# Side-chain choices in a minibinder for CheW

The site on Pseudomonas chemotaxis protein CheW posed a mixed chemical problem: nonpolar strands and loops lay among charged side chains and exposed backbone groups. A binder had to cover the greasy surface while accommodating its polar neighbors. Nothing here was made or assayed; all structures and binding effects were computed.

Target sequence: MNMATLGHESTAHQYLTFILAGEHYAVDTLSVREILEYTRFTPVPRMPPTVRGATNLRGAVVPVIDLLARFSGERTTLGKRTCIVILDVPDEDRPQPLGVLVDAVSAVREISPHEIQPAPAFGSHLRSEFITGVVRLDDRFVTLLALDQVLDLETLGTSTTSDVGRTVRP

Starting binder: NNHSKREAKKERFRGILILIKLFRKYLGEKFEETAKEFEEDALEMYENPDEFEDADEFIKDLFEAMEYYYNQ

Co-folded model of the target and the binder:
């Protein structure tokens, strides 16, 4: 193994930590383009709860994804701490920007590779492919997300439409 | 400078292509022909961003079409 490879693997990376329904998550800051400390977006009608709509970011259209809905099927309740985190999602040609709703952004923390442990085999509320690892920070477990799996466009738009949403119109 | 401005203009429409892909997956076959029409128009906007002023009317039309086919 060469010295450059060893140096890169031993270097701590910065992660953005955030909260969804009381649980703590993190993504590599290299994936974070911008944080919008507001929740202005155009709602899309009749989509699964995971796809909330689109926001106009300085003339650019950015889809808004509900991560809590992705994980649990239940939409984020918009509150005063709710943010849209603009992420660069890996793609074959170039990163694709997606906004994700989070209940609150916590902090940017350095996490070294040695601190990261594998996800537990059981007791996890997330699918294992969504998790790259787990770390304990400040006496809390923080789940590191695999963004290429969590925000895989092939699976975000899957149908759940057979029932409830169409009967609510006044 | 012109290169940077053109790239910024193209980025304006990238999210539209993503939305169409999501709607296509969600609505399936009943939206397929309409999705192709929107996709062709969105690709034209993406490839020729200087010729288009705004994406907001396109988004409005796309969301209205999506709602129409949802109710089919």
């Amino acid at each position: 193994m060469n010295m450059a490879t060893l140096g890169h693997e031993s270097t701590a990376h910065q992660y953005l930590t955030f909260i969804l329904a009381g649980e703590h998550y993190a993504v590599d800051t290299l994936s974070v383009r911008e944080i919008l400390e507001y929740t202005r977006f155009t709602p899309v009608p009749r989509m699964p709860p995971t796809v909330r709509g689109a926001t106009n970011l300085r003339g650019a259209v950015v889809p808004v994804i509900d991560l809590l809905a992705r994980f649990s099927g239940e939409r984020t309740t918009l509150g005063k701490r709710t943010c849209i985190v603009i992420l660069d999602v890996p793609d074959e040609d170039r990163p694709q920007p997606l906004g994700v709703l989070v209940d609150a952004v916590s902090a940017v923390r350095e996490i070294s590779p040695h601190e990261i442990q594998p996800a537990p085999a059981f007791g996890s509320h997330l699918r294992s492919e969504f998790i790259t690892g787990v770390v304990r920070l400040d006496d809390r477990f923080v789940t590191l997300l695999a963004l290429d799996q969590v925000l895989d466009l092939e699976t975000l738009g899957t149908s759940t439409t057979s029932d409830v949403g169409r009967t609510v119109r006044p | 400078n012109n290169h940077s401005k053109r790239e910024a203009k193209k980025e304006r429409f990238r999210g539209i292509l993503i939305l169409i892909k999501l709607f296509r997956k969600y609505l399936g076959e009943k939206f397929e022909e309409t999705a192709k029409e929107f996709e062709e128009d969105a690709l034209e906007m993406y490839e020729n961003p200087d010729e288009f002023e705004d994406a907001d009317e396109f988004i409005k039309d796309l969301f209205e079409a999506m709602e129409y086919y949802y109710n089919q």

The 72-residue minibinder met CheW through helices 1 and 3. Each candidate was made from, and compared with, the best design so far, called the baseline.

## Candidate 1: E11Q and E67M

In helix 1, E11 formed a salt bridge with target R94; in helix 3, E67 lay against target P45. The pair of mutations was predicted to destabilize binding. M67 still touched P45, but Q11 had no steady partner. Losing the charge pair may have mattered, though neither mutation was tried alone.

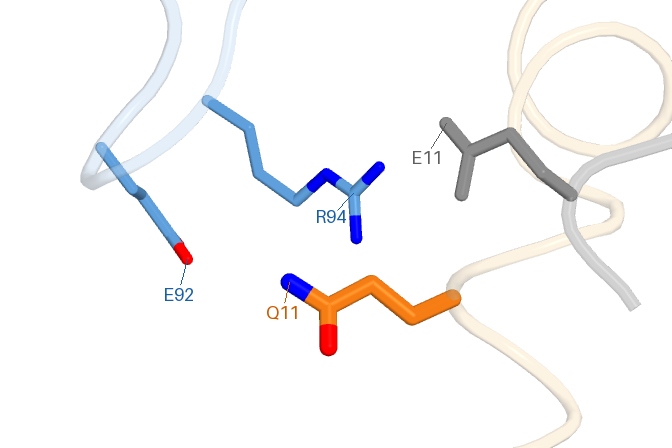
E11Q near target E92 and R94, with the old binder overlaid on the new pose (old side chain gray, new orange, target residues blue). Here and below, any dashes link polar atoms that lie close in one sampled model; the text counts only contacts that most of the models share.

## Candidate 2: L22W

L22, in helix 1, nestled against target V51, L153 and L156. With tryptophan there, the binder was expected to bind worse. It could not be placed reliably, perhaps because the indole was too bulky for this aliphatic patch.

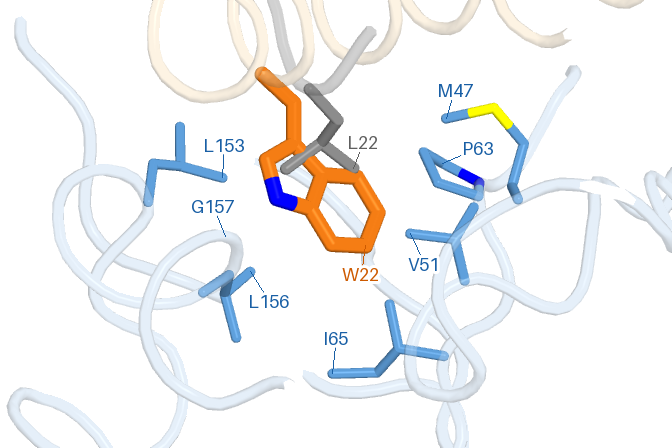
L22W beside target V51, L153 and L156.

## Candidate 3: Y26I

Y26, in helix 1, touched target M47, P48 and S159 and hydrogen-bonded to the backbones of R46 and G157. Isoleucine brought a predicted decline in binding, and the binder's position became uncertain. A short, nonpolar side chain may have suited this partly polar edge poorly.

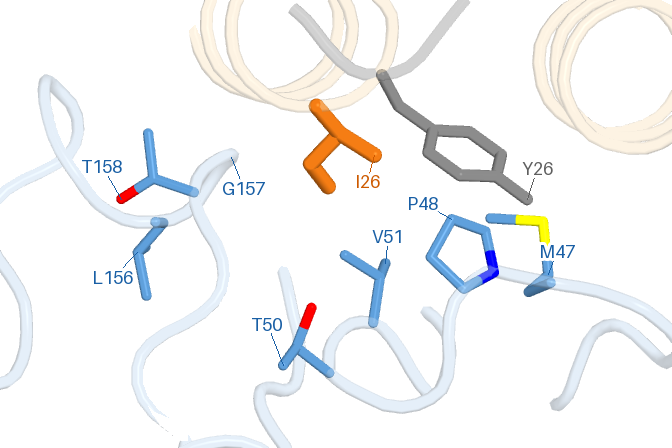
Y26I near target M47, P48 and G157.

## Candidate 4: L22M

Methionine replaced the leucine contacting target V51, L153 and L156, giving a computed loss in affinity. M22 reached L156 and G157 but missed V51 and L153, suggesting that branched leucine filled the patch better.

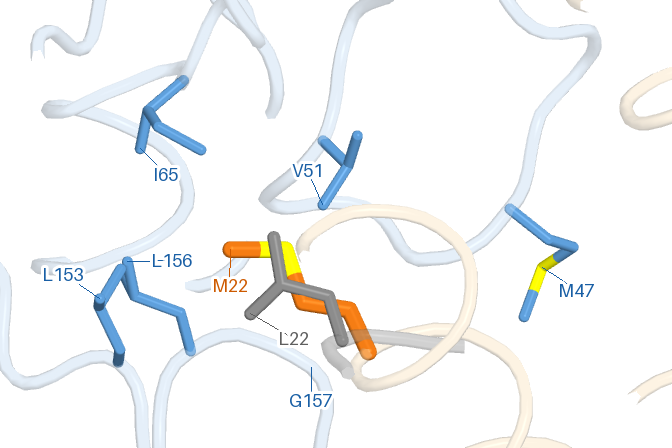
L22M among target V51, L153, L156 and G157.

## Candidate 5: G15M

G15, in helix 1, only grazed target V61 and P63. Methionine was predicted to be strongly destabilizing for binding, and no trustworthy arrangement emerged. The helix probably passed too close to CheW to admit a long side chain.

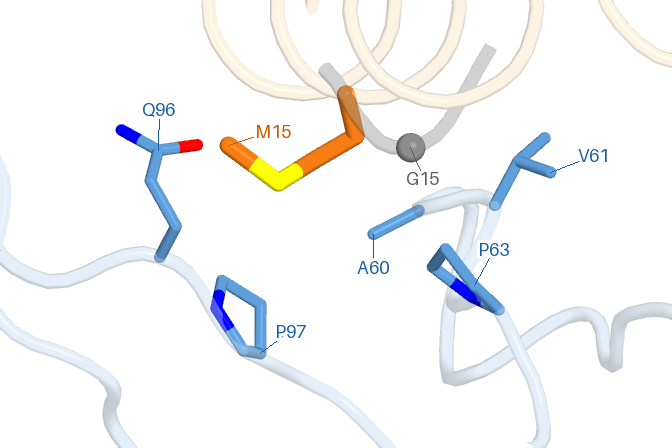
G15M facing target V61, P63 and Q96.

## Candidate 6: R12I and F63L

R12, in helix 1, rested on target G59 and A60 and shared a backbone hydrogen bond with V61. F63, in helix 3, covered target T42 through P45. The modelled binder ended up binding far worse, without a dependable pose. Leucine may have covered too little surface, but isoleucine could also have been responsible.

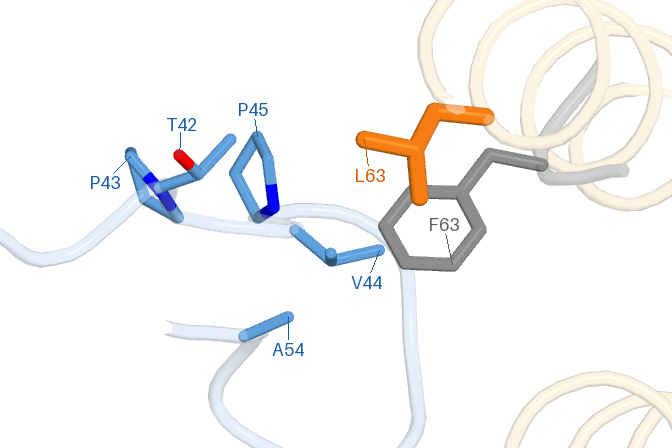
F63L opposite target T42, P43, V44 and P45.

## Candidate 7: R12W

Tryptophan replaced the arginine beside target G59, A60 and V61. Predicted binding was essentially unchanged. W12 leaned on V61, while binder R14 lost hydrogen bonds to the target backbone. Position 12 apparently did not need a positive charge.

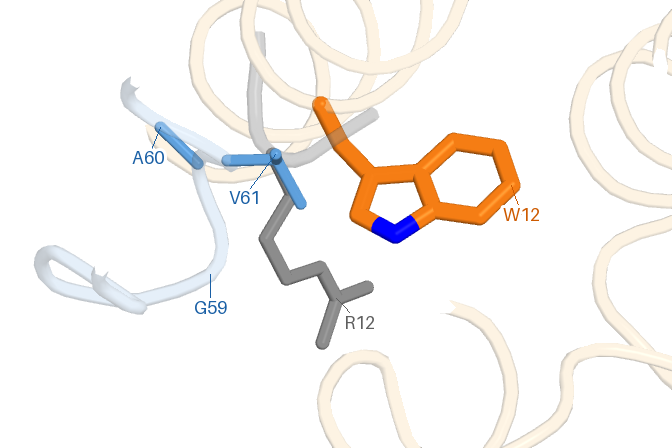
R12W near target G59, A60 and V61, with the old binder overlaid on the new pose.

## Candidate 8: L22M and E67L

L22 contacted target V51, L153 and L156, while E67 touched P45. This variant showed a computed loss in affinity, and its placement was unresolved. L22M had been unfavorable alone, so the effect of E67L remained unclear.

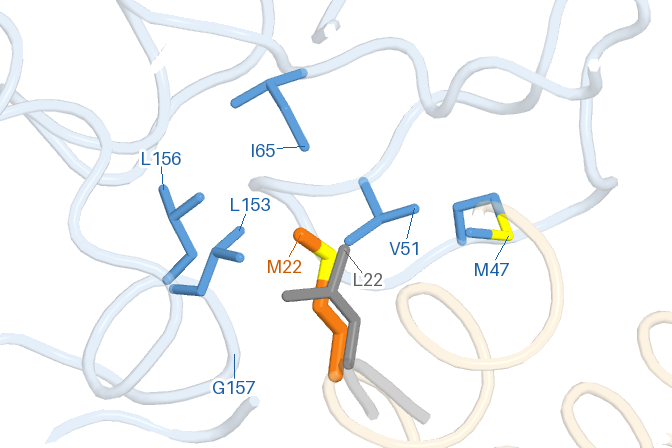
L22M near target V51, L153 and L156.

## Candidate 9: I16V and Y26L

I16, in helix 1, touched target V61, and Y26 met the R46–P48 loop. Together the mutations were predicted to weaken binding, leaving the pose in doubt. Leucine may have shared isoleucine's difficulty at position 26, although valine's contribution was unknown.

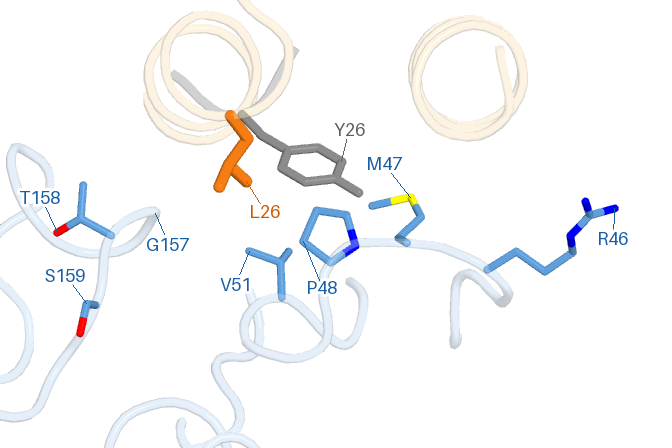
Y26L beside target R46, M47 and P48.

## Candidate 10: E7Y

E7, early in helix 1, formed a salt bridge with target R94. With tyrosine, the binder was expected to bind about as well as before. Y7 found no lasting contact, suggesting that this bridge was dispensable, perhaps because binder E11 also paired with R94.

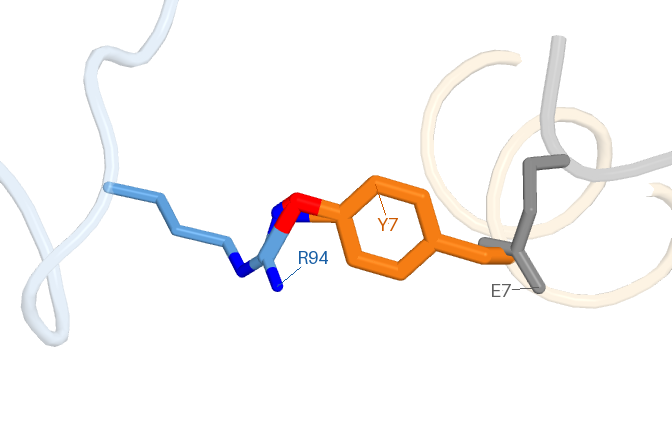
E7Y near target R94, with the old binder overlaid on the new pose.

## Candidate 11: Y70R

Y70, in helix 3, lay along target R46. Arginine produced no appreciable change in predicted binding. R70 kept the contact despite the like charges, possibly because water screened them.

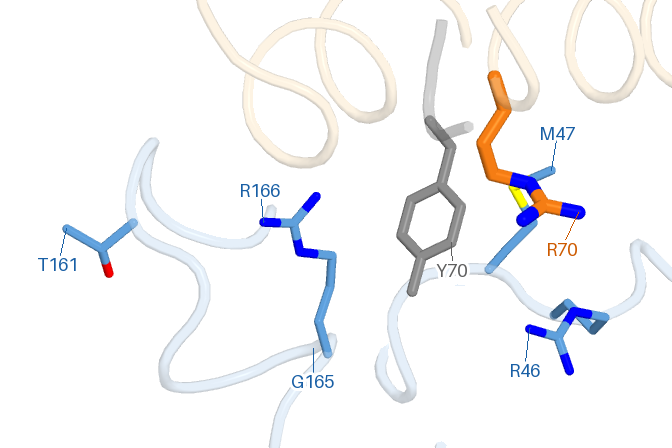
Y70R beside target R46 and M47.

## Candidate 12: I16A

Alanine replaced the isoleucine against target V61. The result was a computed gain in affinity, and this became the baseline. A16 still touched V61, while binder A55 gained contact with target N56 and binder K25 hydrogen-bonded to the backbone of target E154. Less bulk may have let the helices settle more closely.

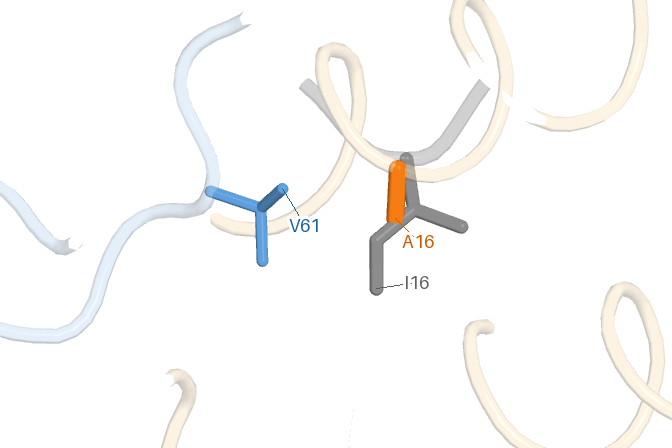
I16A next to target V61.

## Candidate 13: G15T and I59H

G15 skimmed target V61 and P63, while I59, in helix 3, sat against T42, A54, T55 and V61. The pair was predicted to destabilize binding severely, and no credible pose was found. Threonine may have crowded the close approach, or histidine may have fitted isoleucine's space badly.

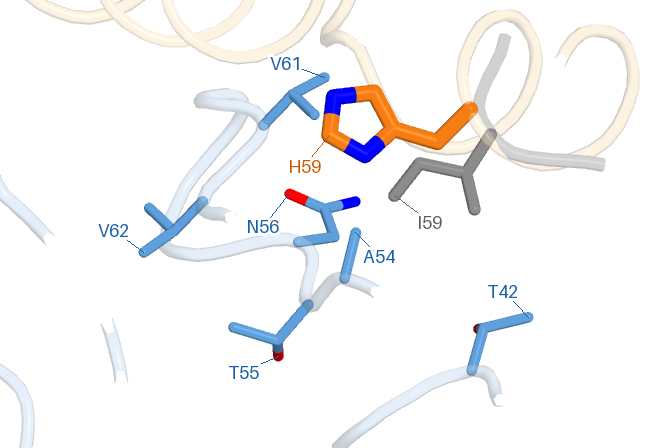
I59H near target T42, A54, T55 and V61, with the variant overlaid on the earlier design's pose.

## Candidate 14: Y26K

Y26 now touched target R46, M47 and P48 and hydrogen-bonded to the R46 backbone. With lysine, modelled binding stayed about level. K26 kept only M47, so neither the ring nor that bond seemed essential. A long chain with a polar tip may have suited this edge better than isoleucine or leucine, though the baseline had changed.

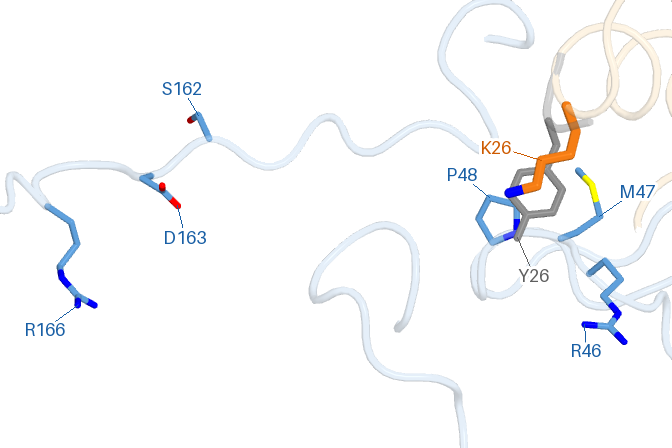
Y26K near target R46, M47 and P48.

## Candidate 15: F23M and M66Y

F23, in helix 1, contacted target V44 and M47; M66, in helix 3, contacted R46 and M47. Predicted binding improved, and both mutations joined I16A in the baseline. M23 retained M47. Y66 kept both contacts and hydrogen-bonded to the R46 backbone, as binder Y26 ceased to do. The smaller methionine may have made room for tyrosine, but their effects were not separated.

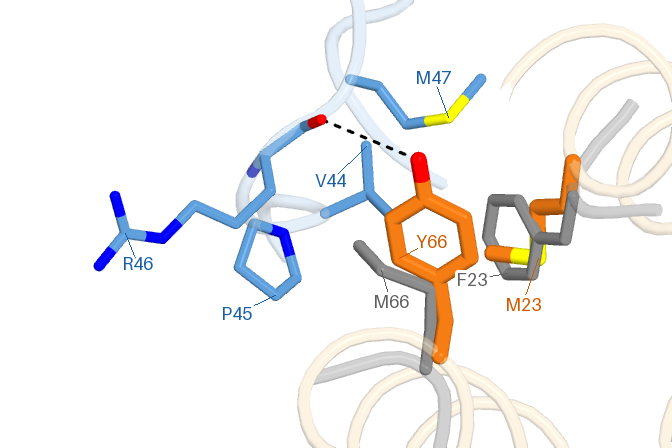
F23M and M66Y around target V44, R46 and M47.

## Candidate 16: R12F and Y26H

R12 met target G59, A60 and the V61 backbone, while Y26 rested on M47 and P48. The variant gave a computed gain in affinity and became the baseline. F12 lay on V61; H26 kept M47 and P48 and restored a hydrogen bond to the R46 backbone. A compact polar ring plausibly suited the loop, though either mutation could have supplied the gain.

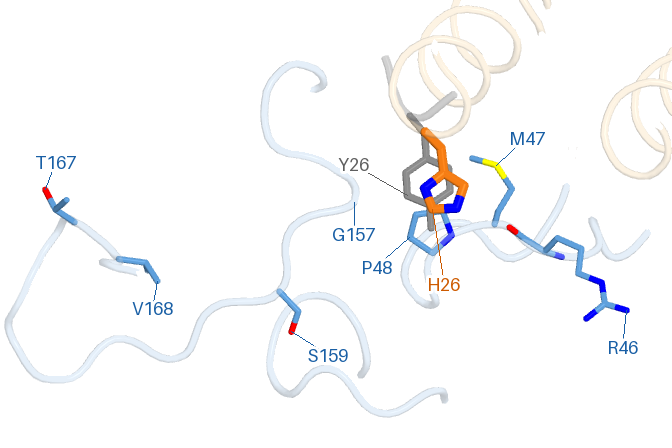
Y26H beside target R46, M47 and P48.

## Candidate 17: F12M and I59S

F12 contacted target V61, and I59 contacted T42, A54, T55 and V61. The pair was predicted to be strongly destabilizing for binding. M12 merely brushed G59 through V61, and S59 kept only T42. Uncovering V61 from both helices was a plausible cause.

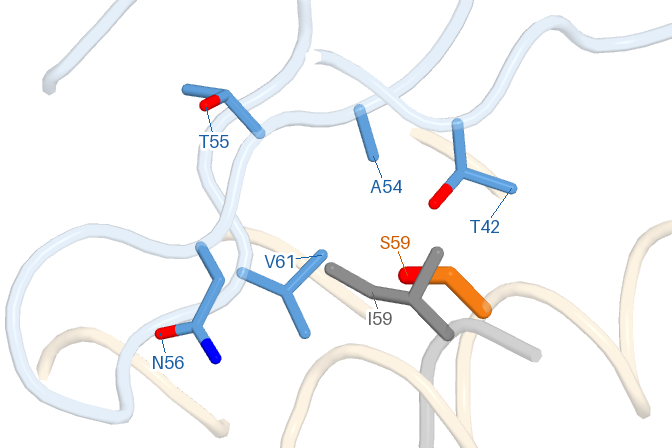
I59S near target T42, A54, T55 and V61.

## What CheW wanted from a binder

The best design was candidate 16, carrying R12F, I16A, F23M, Y26H and M66Y. It was predicted, with a confidently modelled interface, to bind far better than the starting binder.

Final binder: NNHSKREAKKEFFRGALILIKLMRKHLGEKFEETAKEFEEDALEMYENPDEFEDADEFIKDLFEAYEYYYNQ

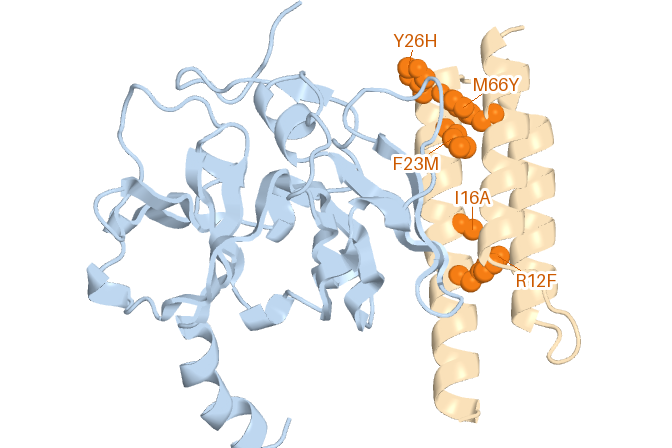
The final complex, with the target pale blue, the binder pale orange and mutated side chains as orange spheres.

The predictions favored a closely fitted nonpolar center. Where helix 1 crossed target V61 and P63, they favored glycine at binder position 15 and alanine at 16, with phenylalanine accepted at 12. Leucine suited position 22, against target V51 and L156. Binder I59 and F63 covered the surface around target T42 and A54 and appeared worth keeping, although each was changed only alongside another mutation.

At the target's R46–P48 loop, the predictions favored side chains combining packing with a polar group: histidine at binder position 26 and tyrosine at 66, accompanied by methionine at 23. Binder E11, finally paired with target R33, was tentatively best left acidic, while positions 7 and 70 tolerated substitution.

The choices to avoid, by these predictions, were added bulk at 15, tryptophan or methionine at 22, branched aliphatic residues at 26 and, less certainly, polar residues at 59.